A nanobody against an RsaL-like HTH domain-containing protein

A phenylalanine on a short strand, next to a group of helices, marks this site on the RsaL-like HTH domain-containing protein from Pseudogulbenkiania sp. Everything said here about structures and binding is computed, not measured.

Target sequence: MSDQHQHRRTLFVAGDMRALRRSMGLNQADFWGAVSITQSAGSRYESGRRTPQPILELVRLIHVEGIKLAQLQREHVLEEMREAA

Starting nanobody: QVQLVESGGGSVQAGGSLRLSCAASGSTSGIKGMGWFRQAPGKEREGVAALIVRYGSTYYADSVKGRFTVSLDNAKNTVYLQMNSLKPEDTALYYCAAGRVPISNNKVLLEPDYWGQGTQVTVSA

A model of the two together, with the target as the first chain:
């Protein structure tokens, strides 16, 4: 397995979470609310307060990957009901 | 497996423009970011521009901001790099790259899993 030095040399720092949010055209309430974080907490994260890794993963999954975590279980149930009809 | 094929490189005088293209083919559903890196002789490869596929969000190295534009044509799975106001310092082998977009230490990163062969850009004084 190659060490972290090879991977770091090929990485490009594209931006920070404030840049990501602005590029999506979202205000703080909508962006952070999508990961169940208040606007005020999100504002502090954007201002340099360390963001816990689990929150960073939710931001990646929801905003970068587009996964709909809050609706997944409900949408699955409704889809099964439609197929049975 | 993803294949990336660059084109559009060449020679131009300082102040000129070039447009690079990178066509992606194969199993592209796992690609979340695409971008361009460059490597001048004797130097380490460096990131130039990147975009997040889902939103088309774009990011640039400071040395190229305002001069270079990255864009994506989703219908053709093709990323472009429009290079304007070229300088001799922009001379390098330009690589298309595609892969994941991790978020670490409040930074949004492009982590390439796939690379093109490279296309040469030469800018004469």

Numbering is sequential along each chain, not by an antibody scheme. The phenylalanine is the target's Phe12, which lies against the binder's Phe37 and Ala50. The binder's CDR3 pairs backbone to backbone with that strand, while CDR2 meets the helices. Each variant is compared with the incumbent, the best design so far, which at first is the starting nanobody.

1. Tyr55→Phe + Asn106→Phe is predicted to bind far worse, and no reliable complex emerges. In the incumbent, CDR2's Tyr55 rests on the target's Met24, and CDR3's Asn106 hydrogen-bonds to the target's Thr51 and the backbones of Met17 and Arg49. Phenylalanine has no side chain hydrogen bonds to offer, a plausible cost at 106.

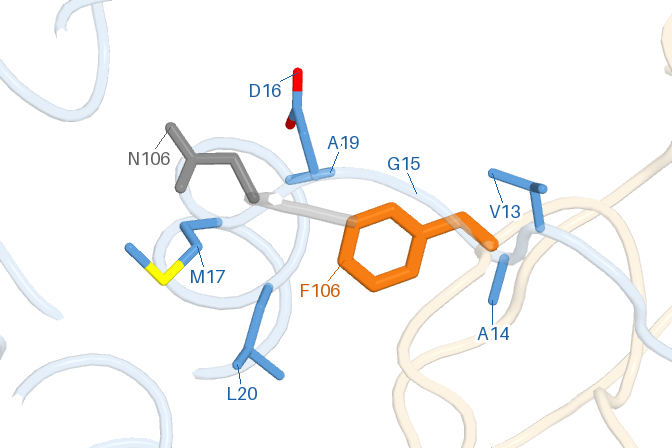
Asn106→Phe overlaid on the incumbent's pose near the target's Gly15, Asp16 and Met17, with the old side chain gray, the new one orange and target residues blue. Dashes in these pictures mark polar contacts in a single prediction; only those that persist from model to model count as bonds in the text.

2. Ala50→Met + Val101→Tyr comes out far behind in the prediction, with its placement uncertain. The binder's Ala50 and Val101 make compact hydrophobic contacts with the target's Phe12 and Val64, respectively. Either larger replacement may crowd its partner.

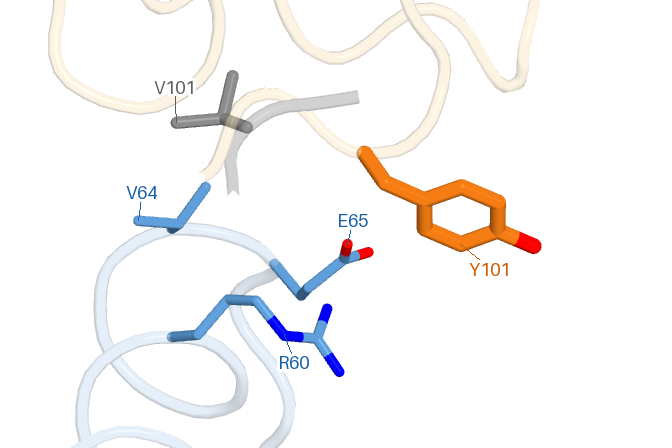
Val101→Tyr overlaid on the incumbent's pose beside the target's Arg60, Val64 and Glu65.

3. With Tyr55→Arg + Ile103→Leu + Lys107→Arg + Val108→Leu, predicted binding is much worse. In the incumbent's CDR3, Ile103 nestles against the target's Leu56, Val59 and Arg60, Lys107 lies on its Val13, and Val108 pairs with its Ala14 and Gly15 backbone. These swaps are conservative, unlike the charge added at 55, but without a trustworthy pose no culprit stands out.

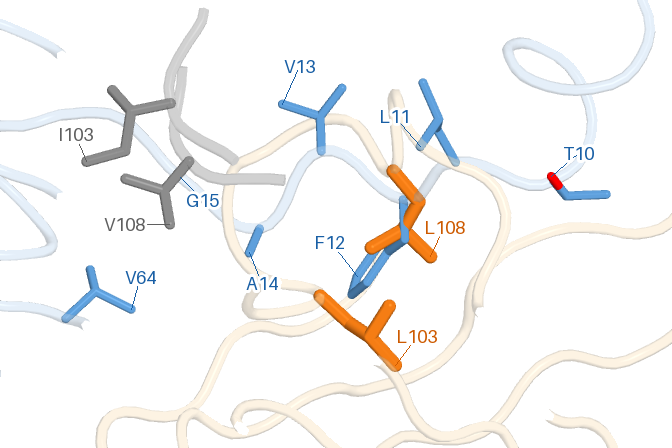
Ile103→Leu and Val108→Leu overlaid on the incumbent's pose, with the target's Thr10 to Gly15 and Val64.

4. Ala50→Lys + Tyr59→Asp + Ser104→Pro + Asn106→Thr falls far behind in the prediction and finds no settled position. Charges replace binder side chains that cover the target's Phe12, Ala14 and Gly15, and burying charge is generally costly. In CDR3, proline restricts the backbone, and threonine may not reach the partners of Asn106.

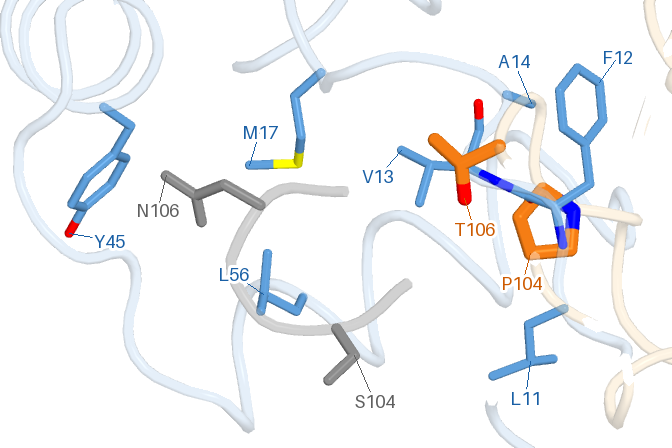
Asn106→Thr and Ser104→Pro overlaid on the incumbent's pose near the target's Met17, Tyr45 and Leu56.

5. Ile103→Val + Val108→Asn is predicted to bind much worse, leaving the docking in doubt. Valine shortens the binder's reach toward the target's Leu56 and Val59, while asparagine puts a polar amide where Val108 meets the target's Leu20. Both could weaken hydrophobic packing.

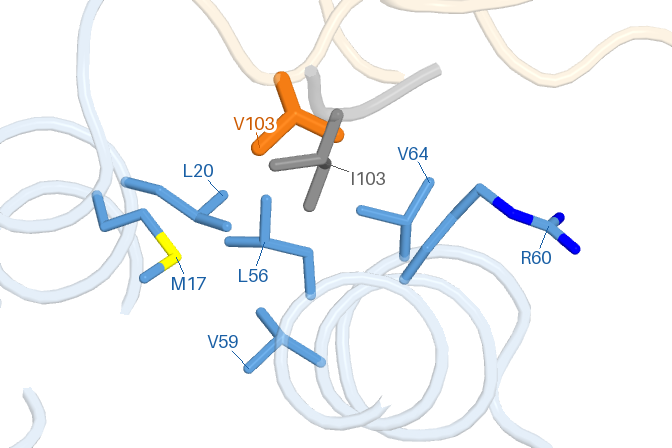
Ile103→Val overlaid on the incumbent's pose among the target's Leu56, Val59 and Arg60.

6. For Lys32→Phe + Arg54→Lys + Tyr55→Arg + Leu109→Arg, the prediction is far worse binding and no dependable pose. Phenylalanine cannot make the salt bridge between CDR1's Lys32 and the target's Glu65. The binder's Arg54, hydrogen-bonded to the target's His63 backbone, is shortened, and a charge replaces Leu109 over the target's Val13. Their separate effects are unknown.

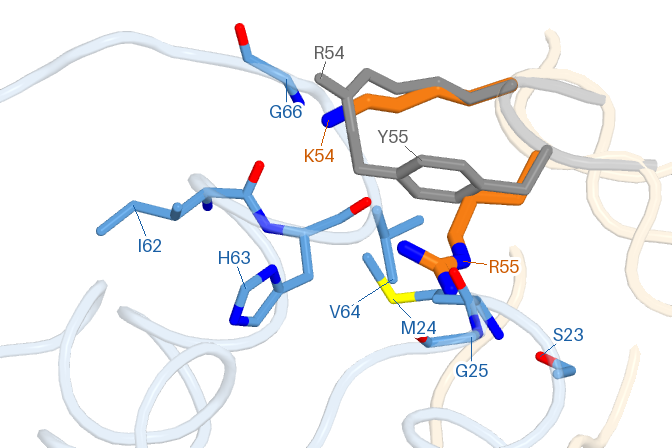
Arg54→Lys and Tyr55→Arg overlaid on the incumbent's pose near the target's Met24, Ile62, His63 and Gly66.

7. Lys32→Arg + Tyr55→His + Tyr59→Phe + Glu111→His also comes out far behind in the prediction. The binder keeps a positive charge for the target's Glu65, gives up the Tyr59 hydroxyl that bonds to its Ser23, and offers histidines in place of the residues on its Met24 and Leu11. The complex is too uncertain to explain the drop.

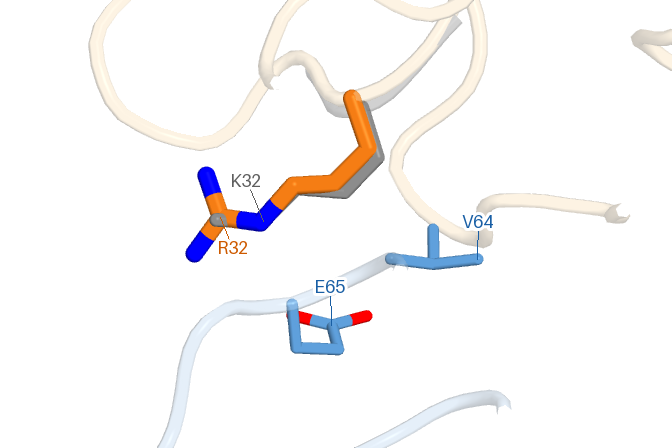
Lys32→Arg overlaid on the incumbent's pose beside the target's Val64 and Glu65.

8. Tyr59→Trp + Pro102→Ala is predicted to bind worse. The binder's Trp59 lies on the target's Val13, giving up the tyrosine's contacts with Ala14, Gly15 and Ser23, which suggests the larger ring fits less well. Position 102 still only grazes the target's Arg60, and the binder's Trp115 leaves the target's Thr10.

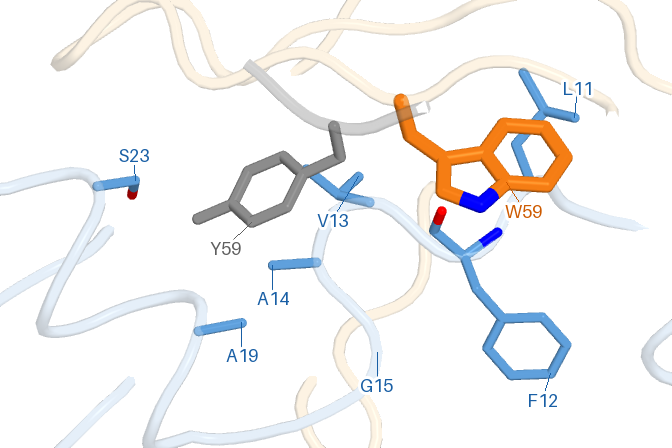
Tyr59→Trp with the target's Val13, Ala14, Gly15 and Ser23.

9. Lys107→Arg + Val108→Leu lands far behind in the prediction, with no convincing arrangement. Both swaps lengthen side chains in the CDR3 stretch that follows the target's Val13 to Asp16. Charge and hydrophobicity are preserved, so the old contacts offer little explanation.

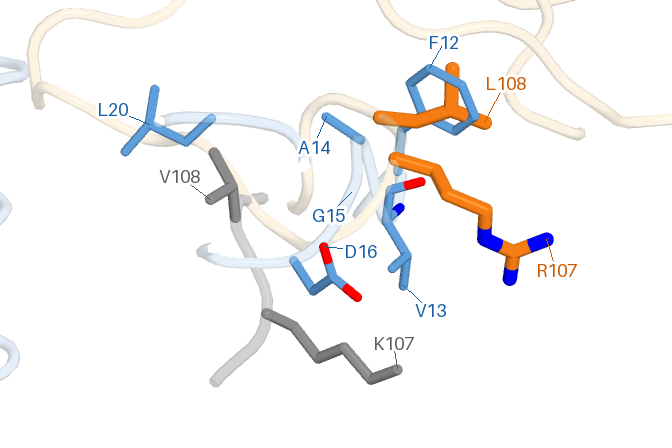
Val108→Leu and Lys107→Arg overlaid on the incumbent's pose along the target's Phe12 to Asp16 and Leu20.

10. Ile103→Trp + Ser104→Ile is predicted to bind far worse, and its position is unresolved. Tryptophan may be too bulky for the space Ile103 fills against the target's Leu56, Val59 and Arg60. The binder's Ser104, which only brushes that leucine, grows as well.

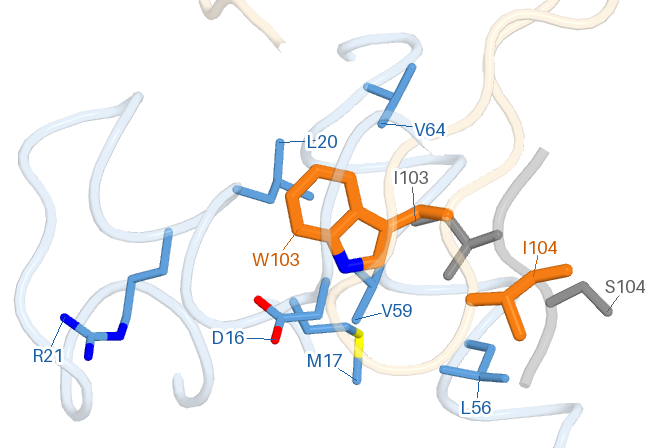
Ile103→Trp and Ser104→Ile overlaid on the incumbent's pose near the target's Met17, Leu56 and Val59.

11. After Ile52→Val + Val108→Ala, the design comes out far behind in the prediction and lacks a credible pose. The binder's Ile52 only just reaches the target's Leu20 and Val64, and Val108 also lies on that leucine. Trimming both probably leaves this hydrophobic surface poorly covered.

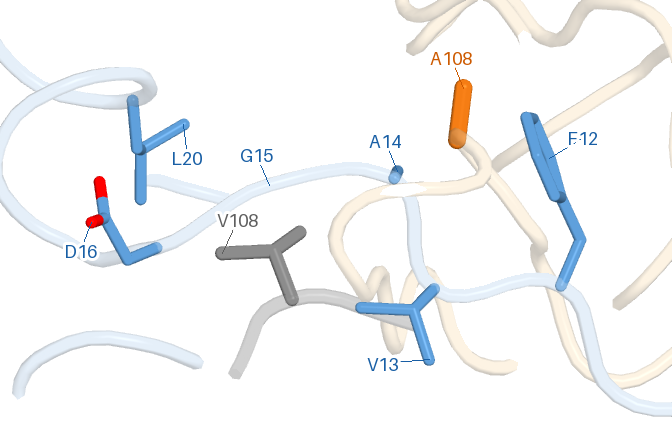
Val108→Ala overlaid on the incumbent's pose beside the target's Ala14, Gly15, Asp16 and Leu20.

12. Ser57→Tyr + Tyr59→Trp + Ile103→Gln + Glu111→Ile is predicted to bind worse. The binder's Tyr57 trades a hydrogen bond to the target's Ser23 for one to its Ala14 backbone and spreads over Ala19 and Leu20, while Trp59 keeps only Ala14. Gln103 leaves the target's Leu56 but reaches its Met17 and bonds to its Arg60 backbone, and Ile111 stays on its Leu11. Losses elsewhere may outweigh these gains: the binder's Ala50 leaves the target's Phe12, Phe37 leaves its Thr10, and the Lys32 salt bridge breaks.

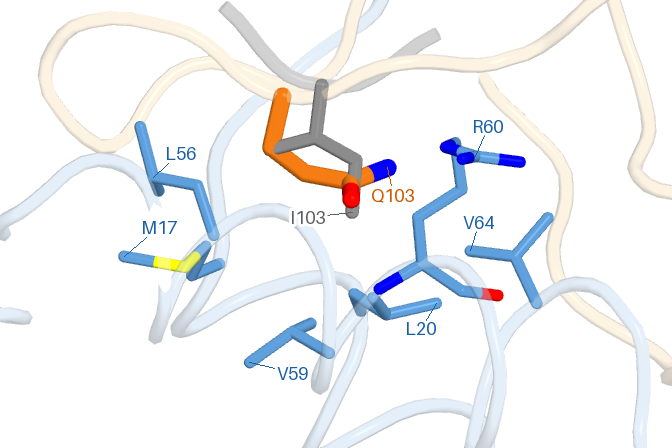
Ile103→Gln among the target's Met17, Leu56, Val59 and Arg60.

13. Arg54→Lys + Tyr55→Arg + Asn105→Gly + Val108→Leu comes out ahead in the prediction and becomes the incumbent. The binder's Lys54 gives up the bond to the target's His63 backbone and lies against its Glu65 and Gly66. Arg55 keeps the target's Met24 contact and donates hydrogen bonds to the Ile62 and His63 backbone, near a helix end where free carbonyls suit arginine. Leu108 retains valine's contacts, Gly105 stays marginal, and the Lys32 salt bridge is lost. All these swaps except Asn105→Gly appeared in variants that fell behind, so context evidently matters, and none can claim the gain alone.

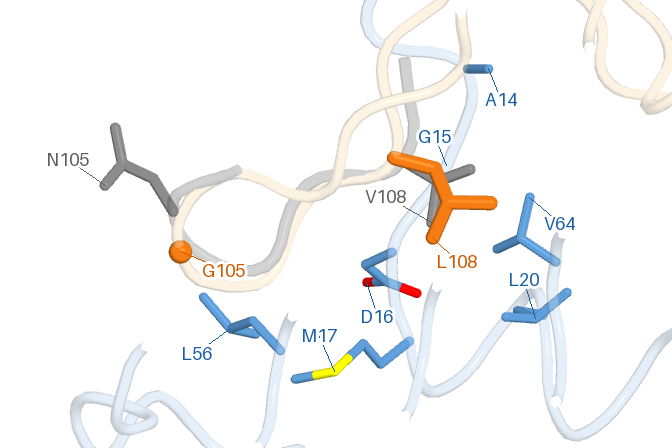
Val108→Leu and Asn105→Gly with the target's Ala14 to Met17, Leu20 and Leu56.

14. Ile52→Phe + Ile103→Val + Gly105→Ala + Lys107→His is predicted to bind far worse than this new incumbent, with no reliable docking. The binder gains a ring near the target's Leu20 and Val64, loses reach toward its Val59, and changes the side chain on its Val13. Alanine may also restrict a turn that glycine allows.

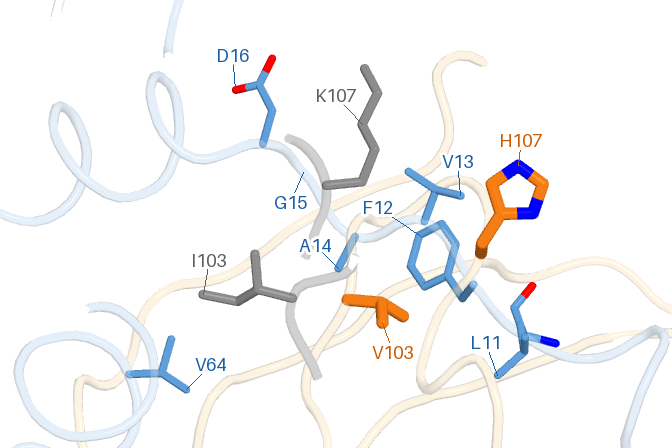
Lys107→His and Ile103→Val overlaid on the incumbent's pose, with the target's Leu11 to Asp16 and Val64.

15. Tyr59→Phe + Gly105→Pro trails far behind in the prediction, its placement unclear. The incumbent's Tyr59 now only lies against the target's Ala14 and Gly15, so its hydroxyl seems dispensable. Proline is the likelier problem, since it would stiffen CDR3 just before the hydrogen-bonding Asn106.

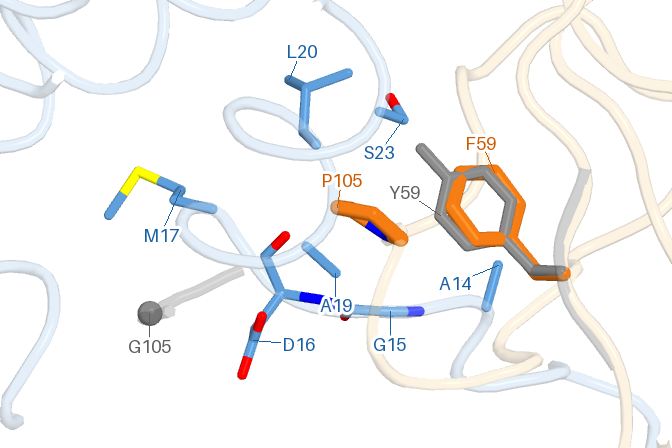
Tyr59→Phe and Gly105→Pro overlaid on the incumbent's pose near the target's Ala14 to Met17 and Ser23.

16. Ile52→Leu + Tyr59→Phe is predicted to bind better, and both swaps are carried forward. The binder's Leu52 packs against the target's Val64, which isoleucine only skimmed. Phe59 keeps the target's Ala14 and trades Gly15 for Ala19, Leu20 and Ser23, a mostly nonpolar patch that suits a plain ring. The binder's Asn106 also gains a bond to the target's Tyr45 backbone. Closer packing plausibly explains the gain, and the result strengthens the suspicion of proline in variant 15.

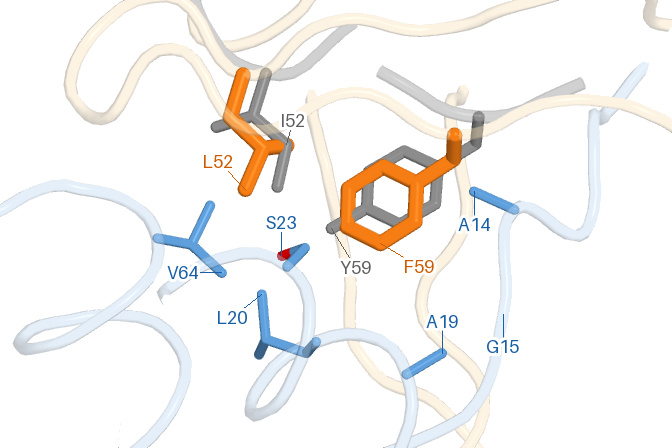
Tyr59→Phe and Ile52→Leu with the target's Ala14, Ala19, Leu20, Ser23 and Val64.

17. Phe59→Thr + Leu109→Tyr + Leu110→Ile + Pro112→Asp comes out far behind in the prediction. The binder's Thr59 touches the target's Phe12 and bonds to its Ala14 backbone, but abandons Ala19, Leu20 and Ser23, and Ser57 loses its bond to that serine. Tyr109, Ile110 and Asp112 add packing on the target's Leu11, Ala14 and Thr10, respectively. Extra contact along the strand apparently cannot replace the hold on the helix.

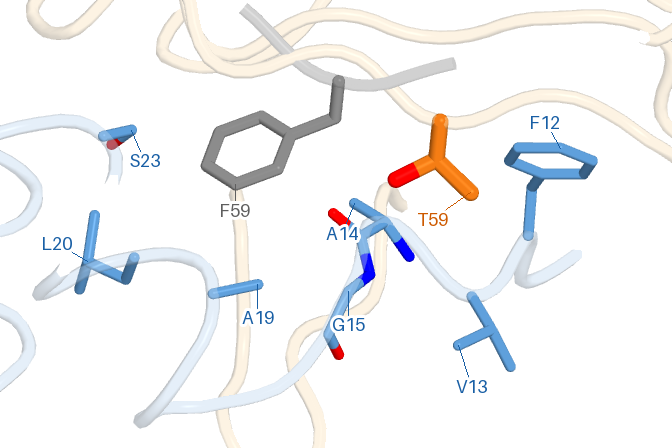
Phe59→Thr with the target's Phe12, Ala14, Ala19, Leu20 and Ser23.

The best design is variant 16, carrying Ile52→Leu + Arg54→Lys + Tyr55→Arg + Tyr59→Phe + Asn105→Gly + Val108→Leu. It is predicted to bind far better than the starting nanobody, and its interface is modelled with confidence.

Final sequence: QVQLVESGGGSVQAGGSLRLSCAASGSTSGIKGMGWFRQAPGKEREGVAALLVKRGSTFYADSVKGRFTVSLDNAKNTVYLQMNSLKPEDTALYYCAAGRVPISGNKLLLEPDYWGQGTQVTVSA

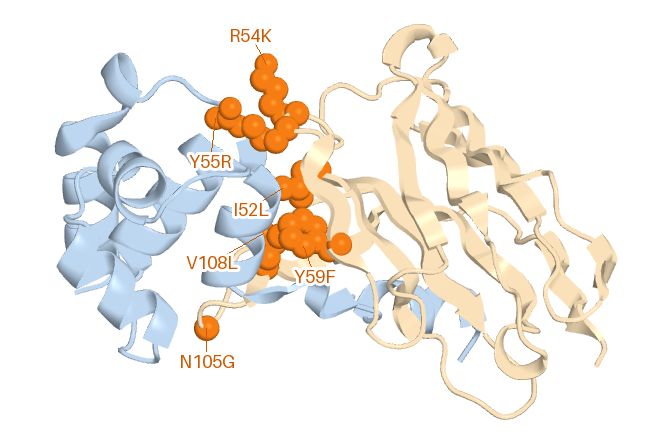
The whole final complex, with the target pale blue, the binder pale orange and side chains that differ from the start as orange spheres.

The predictions favor a binder whose CDR3 pairs with the target's Phe12, Ala14 and Gly15 backbone through positions 108 and 110, with Asn106 bonding to the target's Met17, Tyr45 and Thr51. Around that pairing they favor well-fitted hydrophobic side chains: Phe37 and a small Ala50 on the target's Phe12, Phe59 and Leu108 on its Leu20, Leu52 and Val101 on its Val64, and Ile103 against its Leu56 and Val59. At the rim, they favor Ser57 bonding to the target's Ser23 and Arg55 to its Ile62 and His63 carbonyls, while the salt bridge to Glu65 appears dispensable.

The predictions disfavor variants with larger residues at binder positions 50 or 101, tryptophan or small polar residues at 59, alanine or asparagine at 108, proline at 104 or 105, or the tested replacements of Ile103, Asn106 and Lys107. Every swap came with others, so these cautions apply to combinations, and a swap that falls behind in one may come out ahead in another.